# Reshaping an antibody against a four helix bundle protein

The target is a four helix bundle protein from Bacteroidota: MEKIEFIKQFKNRTKKLSVDIILMYNTLKKTEATKVIGYQIIKSATSTAANYRASCISRSKKEFYSKISITVEEADETVFWLEILRDSELASRKIIDPLLKEAEEIVKVVSKARKNTSFD

The starting antibody Fv, with heavy (HC) and light (LC) chains each numbered sequentially: VH: EVQLVQSGAEVKKPGESLKISCKGSGYTFTDYMIGWVRQMPGKGLEWMGDIYIGYNIKTYSEKFKVQVTISADKSISTAYLQWSSLKASDTAMYYCARTKLGRFIDLVIIMDYWGQGTLVTVSS VL: DIVMTQTPLSLSVTPGQPASISCRSSQSLVDNLGNTNLHWYLQKPGQSPQLLIYKVSNRFSGVPDRFSGSGSGTDFTLKISRVEAEDVGVYYCSQSDVDSATFGQGTKVEIK

This is the structural model for those sequences.
């Protein structure tokens, strides 16, 4: 029950980050730069959520490791694009820093899940 | 139930330092921004800057950027406005105000609750 | 910087009569979501400012319905349908985004 509840909550957490990133993109002035970054960050954030969900229904430890590895990569890419938005000043830090903190925490959780996965 | 209580009136001389405070209660202090607004005698309102408490993000009006420092102590739910060297032209009423909060897409500066003000008098 | 210009700067009103205050911005206040970030504050004599109307026409909690806001783009109006003695004070329009705010010069409303 405790593990099952954590998984349910974490699925919702990654989905919420994806939605919040889409809402953040809608606040940005639309330029060639923000359109390129917006495409990339929405893709990586939604892929993080989708691949985490896929990992939760995997049939083997090897399959789980594969799916969670993609999740780690996509979550880390989401962190990168948030940093780009912050450092380029294309979005206010008051909007970006909460998202960045959440994305970094998601990276830590999924990295630990991958690290703790053992196969034989 | 939301209250912002500011420190008392100050009488200072030019060149002195000063730190005034704004204590928030009745809400989760770290979820909000606290802004500072100057009102010179007989004049209108001027936004000076604010602090997003939970993230320690400080934003200043260009006019006040090098004149004041905004800070907070989360452990006592208190925001601060600080001068290193006061000028006579700093004589004014200073208000703190909380920004009305929604989700982050509603995060624009709309000051819903205000402190009672701190009168700062700087004279030779 | 966005300049906010209020007219008139002073207004003397007979009790029970309507009042209208104009606010003009030096550039459009419409943001990328289509929201218009124009707000109104009232400072009664000897008191701190209080929020009256936010985002053009939304009355803040506890504000009487005799106050209404309207306008678009760069031109905005606060109307008081029937001025009461408690409505005396200085009215400020304000524009903001997430990182800045500016105020108009204020309009002093008095009862004659």
């Amino acid at each position: 029950m405790e593990k099952i509840e954590f998984i349910k909550q974490f699925k919702n957490r990654t989905k919420k980050l994806s939605v919040d990133i889409i809402l953040m993109y809608n606040t940005l002035k639309k330029t060639e730069a923000t359109k390129v970054i917006g495409y990339q960050i929405i893709k990586s954030a939604t892929s993080t959520a989708a691949n985490y969900r896929a990992s939760c229904i995997s049939r083997s430890k090897k399959e789980f490791y594969s799916k969670i590895s993609i999740t780690v990569e996509e979550a880390d890419e989401t962190v990168f694009w948030l940093e780009i938005l912050r450092d380029s000043e294309l979005a206010s830090r008051k909007i970006i820093d909460p998202l960045l903190k959440e994305a970094e925490e998601i990276v830590k959780v999924v990295s630990k899940a991958r690290k703790n996965t053992s196969f034989d | 139930e939301v209250q912002l209580v500011q420190s008392g009136a100050e009488v200072k001389k030019p060149g002195e330092s000063l730190k005034i405070s704004c204590k928030g209660s009745g809400y989760t202090f770290t979820d909000y921004m606290i802004g500072w607004v100057r009102q010179m005698p007989g004049k209108g309102l001027e936004w000076m800057g604010d602090i997003y408490i939970g993230y320690n993000i400080k934003t200043y009006s260009e006019k006040f950027k090098v004149q004041v420092t905004i800070s907070a102590d989360k452990s006592i739910s208190t925001a601060y406005l600080q001068w290193s060297s006061l000028k006579a032209s700093d004589t004014a009423m200073y208000y703190c105000a909380r920004t009305k909060l929604g989700r982050f897409i509603d995060l624009v500066i709309i000051m819903d609750y205000w402190g009672q003000g701190t009168l700062v008098t700087v004279s030779s | 910087d966005i300049v906010m210009t209020q007219t008139p700067l002073s207004l003397s009103v007979t009790p029970g009569q309507p009042a209208s205050i104009s606010c003009r911005s030096s550039q459009s206040l419409v943001d990328n979501l289509g929201n218009t970030n124009l707000h109104w504050y009232l400072q009664k004599p000897g008191q701190s400012p209080q929020l009256l109307i936010y985002k053009v026409s939304n009355r803040f909690s506890g504000v009487p319905d005799r106050f209404s806001g309207s306008g678009s783009g760069t031109d905005f109006t606060l109307k008081i349908s029937r001025v009461e003695a408690e409505d005396v004070g200085v009215y400020y329009c304000s524009q903001s985004d997430v990182d800045s705010a500016t105020f108009g010069q204020g309009t002093k409303v008095e009862i004659k």

Every structure and change in binding described here is predicted, not measured.

## The light chain loops and HC CDR2

LC Asn32 hydrogen-bonds to the backbone of target Thr27 and Leu28, and the backbone of LC Val98 bonds to target Lys94. What happens with tryptophan in place of Asn32 and glutamine in place of Val98?

Prediction: Computed binding goes down sharply, so the starting antibody remains the working design. No reliable complex emerges. Lost asparagine hydrogen bonds may contribute, but either mutation could be responsible.

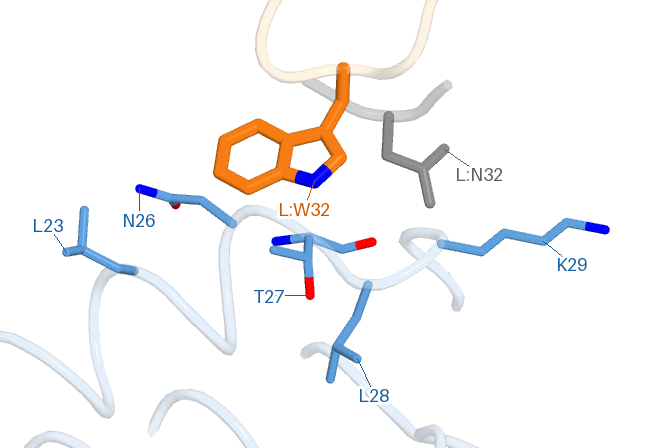
Tryptophan (orange) in place of LC Asn32 (gray), near target Thr27 and Leu28 (blue). Throughout, dashed lines are the polar contacts of just the one model drawn; the text follows the consensus of the predictions, so the two can differ.

HC Tyr52 rests against target Lys94, and HC Tyr55 against target Asp97 and Pro98. What about tryptophan in place of Tyr52 and alanine in place of Tyr55?

Prediction: The variant ranks far worse. Tryptophan reaches Lys94 and Pro98, but alanine makes no lasting contact, and HC Ile57 loses Lys94. Removing the ring at 55 probably leaves helix surface uncovered.

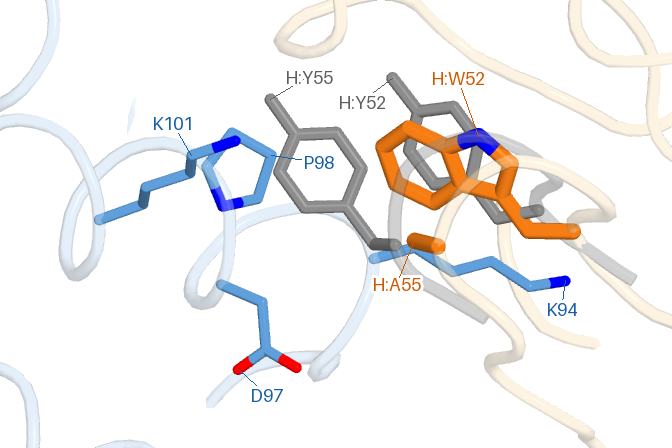
Tryptophan and alanine at HC 52 and 55, with target Lys94, Asp97 and Pro98.

LC Asp99 hydrogen-bonds to target Ser92 and forms a salt bridge with target Lys94. How does arginine in place of Asp99 fare, alongside lysine in place of HC Tyr55?

Prediction: Predicted affinity falls steeply, and the antibody cannot be placed with confidence. Repulsion between arginine and Lys94 is plausible, though the tyrosine is gone too.

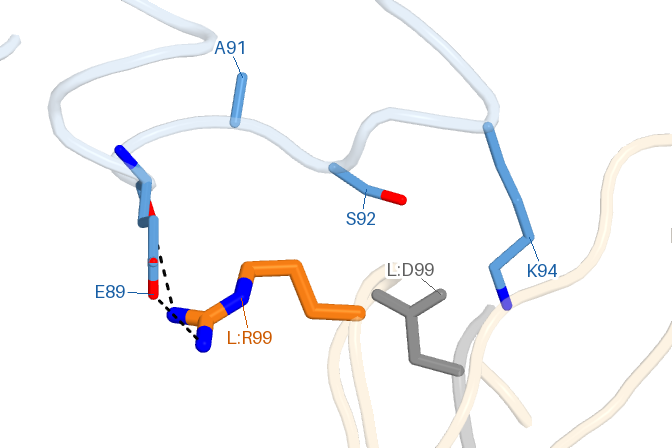
Arginine in place of LC Asp99, near target Ser92 and Lys94.

HC Ile57 touches target Arg93, Lys94 and Asp97, while HC Arg103 has no consistent partner. What does leucine in place of each do?

Prediction: Computed binding is about level, and neither mutation is kept. Leucine at 57 retains Arg93 and Lys94 but not Asp97, suggesting some tolerance for a similar hydrophobic shape.

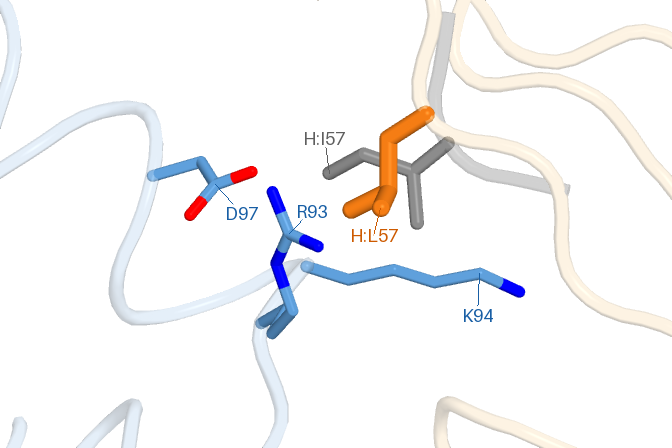
Leucine in place of HC Ile57, beside target Arg93, Lys94 and Asp97.

## Around target Lys94

HC Asp50 also forms a salt bridge with target Lys94. What follows from tryptophan in place of Asp50, with glutamine in place of nearby HC Ile57?

Prediction: Predicted affinity decreases greatly. There is no trustworthy structure to inspect, but trading a charge partner for a bulky ring is a likely cost.

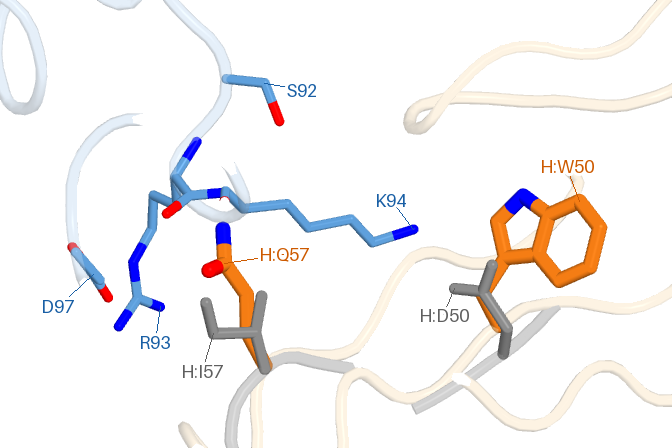
Tryptophan and glutamine at HC 50 and 57, overlaid on the earlier pose near target Lys94.

HC Met33 lies against target Lys94. What about glutamate in place of Met33, with isoleucine in place of HC Tyr55, which covers target Asp97 and Pro98?

Prediction: The modelled interface deteriorates. Glutamate adds a salt bridge to Lys94, but isoleucine reaches only Pro98, and HC Ile57 loses Lys94. The extra charge pair apparently cannot offset the other changes.

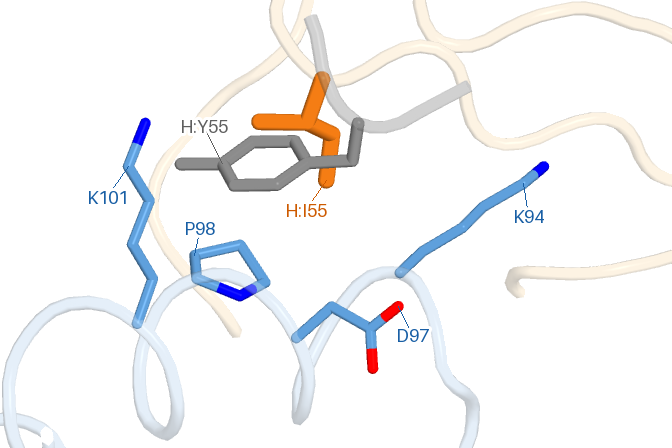
Isoleucine in place of HC Tyr55, near target Asp97 and Pro98.

HC Met33 and HC Ile57 both touch target Lys94. How does valine in place of each fare?

Prediction: Computed binding goes up, and both mutations enter the working design. Val33 only grazes Lys94, Val57 keeps isoleucine's contacts, and LC Val98 gains target Ser92. Compact side chains may let the loops settle more comfortably, though neither valine can be credited alone.

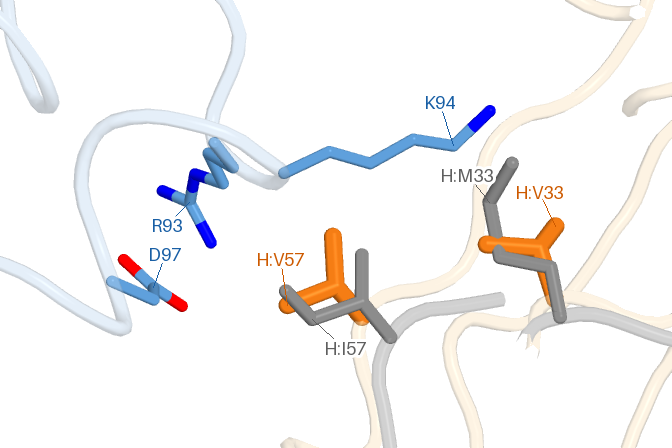
Valines at HC 33 and 57, with target Arg93, Lys94 and Asp97.

## HC loops along the target helices

HC Ile105 contacts target Leu23 and Thr27. What happens with asparagine in place of Ile105?

Prediction: Predicted affinity rises, and the mutation is carried forward. Asparagine touches only Leu23, so the contacts do not explain the gain.

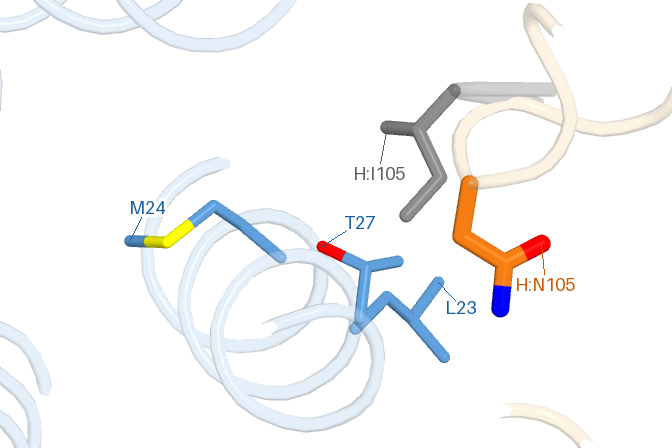
Asparagine in place of HC Ile105, near target Leu23 and Thr27.

In the working design, HC Tyr52 meets target Lys94, while HC Tyr55 now lies against target Pro98 and Lys101. What about glutamine in place of Tyr52 and isoleucine in place of Tyr55?

Prediction: This variant ranks far worse. Glutamine keeps Lys94 and isoleucine keeps Pro98, but the Lys101 contact disappears and HC Val57 loses Lys94. Broad aromatic faces may fit here more snugly.

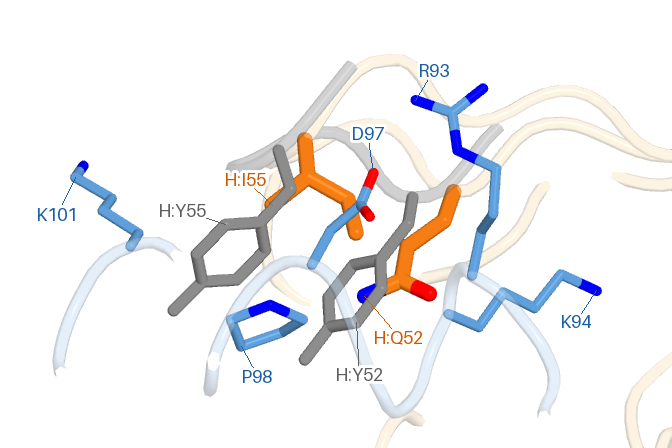
Glutamine and isoleucine at HC 52 and 55, with target Lys94, Pro98 and Lys101.

What does glutamate in place of HC Tyr55 do alone, at that same patch of target Pro98 and Lys101?

Prediction: Computed binding goes down. Glutamate touches Pro98 but forms no salt bridge with Lys101. This isolated mutation suggests that the ring's coverage matters more than an opposite charge near the lysine.

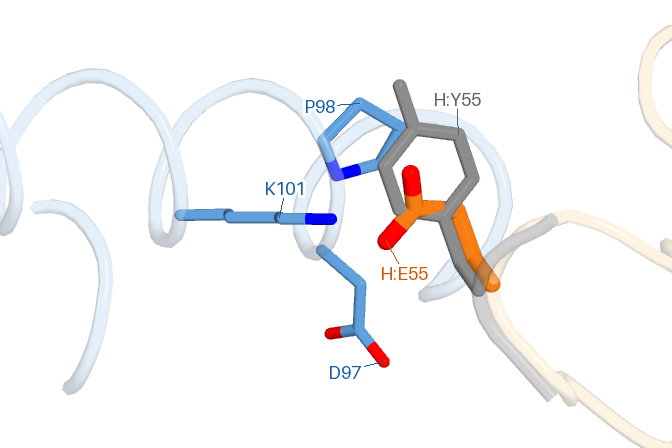
Glutamate in place of HC Tyr55, near target Pro98 and Lys101.

HC Leu107 sits against target Lys94 and Ile95. How does phenylalanine in place of Leu107 fare, together with alanine in place of HC Tyr55?

Prediction: Predicted affinity decreases. Phenylalanine keeps only Ile95, and alanine only target Pro98. HC Arg103 gains a salt bridge to target Asp20 but also approaches the positive target Lys16. Lost packing probably outweighs any electrostatic benefit.

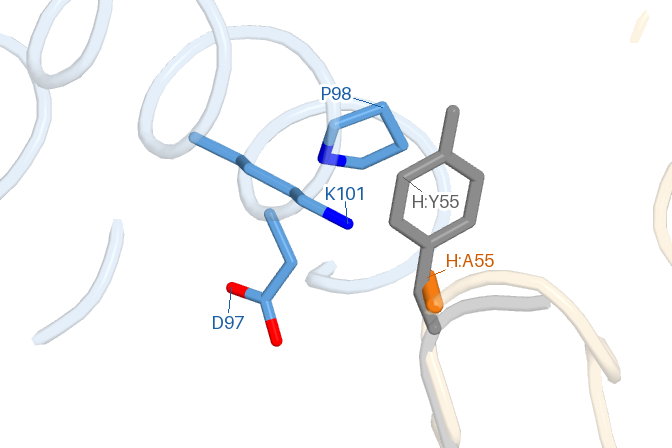
Alanine in place of HC Tyr55, near target Pro98 and Lys101.

## The light chain contacts

LC Val98 touches target Ser92 and bonds through its backbone to target Lys94. What follows from aspartate in place of Val98, plus tryptophan in place of HC Tyr55?

Prediction: Predicted affinity falls a long way, leaving the binding geometry uncertain. Burying a charge at 98 or enlarging the ring at 55 could each be costly.

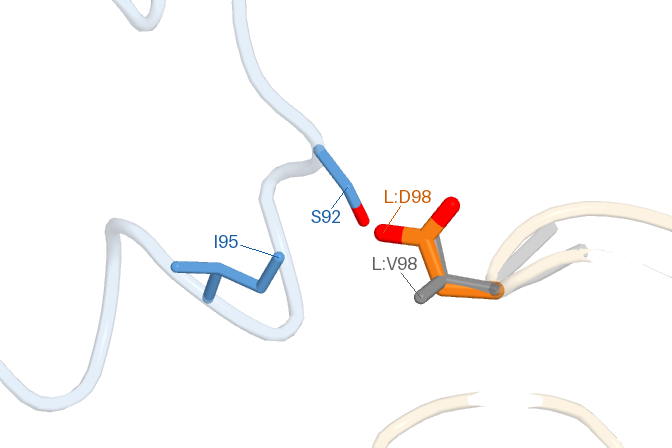
Aspartate in place of LC Val98, overlaid on the earlier pose near target Ser92 and Ile95.

LC Asn32 bonds to the backbone of target Thr27 and touches target Leu28, while HC Ile109 brushes target Lys94. What about isoleucine in place of Asn32 and tyrosine in place of Ile109?

Prediction: The modelled interface deteriorates, despite added contacts in HC CDR2. Tyrosine hardly engages Lys94. Isoleucine touches Thr27, but its side chain cannot hydrogen-bond, which may explain the loss.

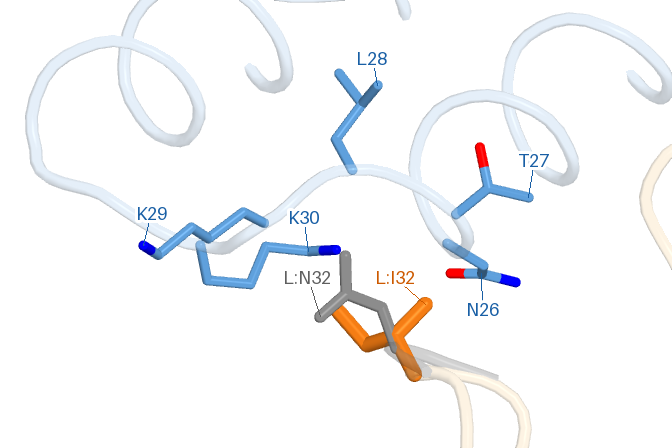
Isoleucine in place of LC Asn32, near target Thr27 and Leu28.

## HC CDR3 beside target Leu23

HC Phe104 now contacts target Leu23, Met24 and Leu99. What does glutamine in place of Phe104 do?

Prediction: The variant ranks about the same, and the working design stands. Glutamine retains only Leu23, so the ring's wider contacts seem to offer little net benefit.

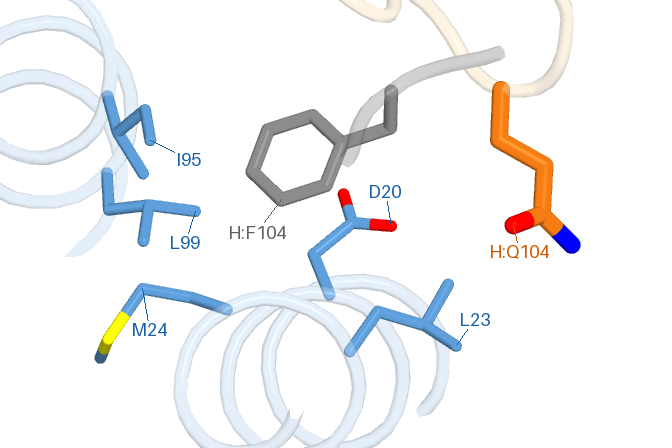
Glutamine in place of HC Phe104, with target Leu23, Met24 and Leu99.

What about proline in place of HC Phe104 at that hydrophobic patch, with valine in place of HC Leu101, which has no stable target contact?

Prediction: Predicted affinity increases, and both mutations are kept. Proline meets target Asp20, Leu23 and Met24, while valine stays out of contact. HC Tyr52 gains target Pro98, and HC Arg103 pairs with Asp20, though near target Lys16. Proline may stiffen the loop in a useful shape, but valine could contribute indirectly.

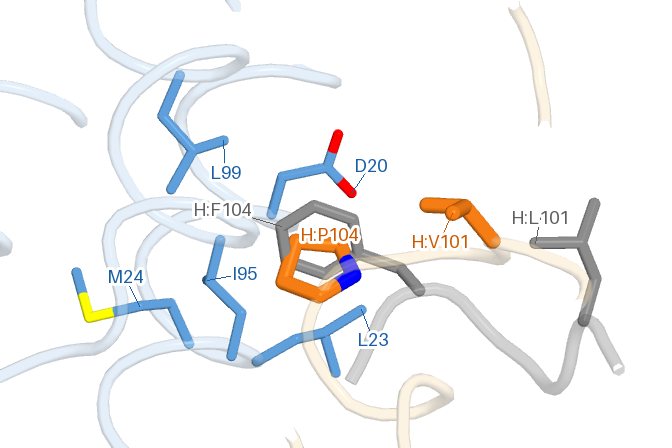
Valine and proline at HC 101 and 104, with target Asp20, Leu23 and Met24.

## What this target wants

The best design combines HC Val33, Val57, Val101, Pro104 and Asn105 with the original LC. It ranks far better than the start, with a confidently predicted interface.

Its sequence: VH: EVQLVQSGAEVKKPGESLKISCKGSGYTFTDYVIGWVRQMPGKGLEWMGDIYIGYNVKTYSEKFKVQVTISADKSISTAYLQWSSLKASDTAMYYCARTKVGRPNDLVIIMDYWGQGTLVTVSS VL: DIVMTQTPLSLSVTPGQPASISCRSSQSLVDNLGNTNLHWYLQKPGQSPQLLIYKVSNRFSGVPDRFSGSGSGTDFTLKISRVEAEDVGVYYCSQSDVDSATFGQGTKVEIK

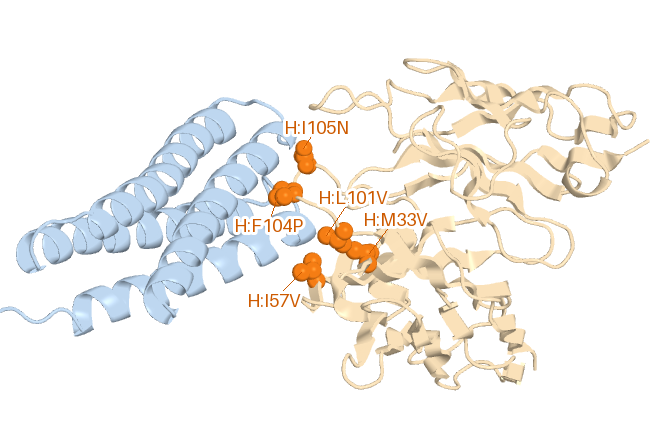
The final complex, with the target pale blue, the binder pale orange and mutated side chains as orange spheres.

The predictions favor surrounding target Lys94 with acidic partners at HC 50 and LC 99, tyrosine at HC 52, and compact hydrophobic side chains at HC 33, HC 57 and LC 98. They also favor HC Tyr55 over target Pro98 and Lys101, and LC Asn32 bonding to the target backbone at Thr27 and Leu28. Beside target Leu23, large hydrophobic residues appear unnecessary: asparagine suits HC 105, and proline suits HC 104 when accompanied by HC Val101.

Most of these preferences rest on paired mutations, so individual roles remain tentative. The predictions argue against replacing HC Tyr55, removing the acids around target Lys94, or giving up the hydrogen bonds of LC Asn32.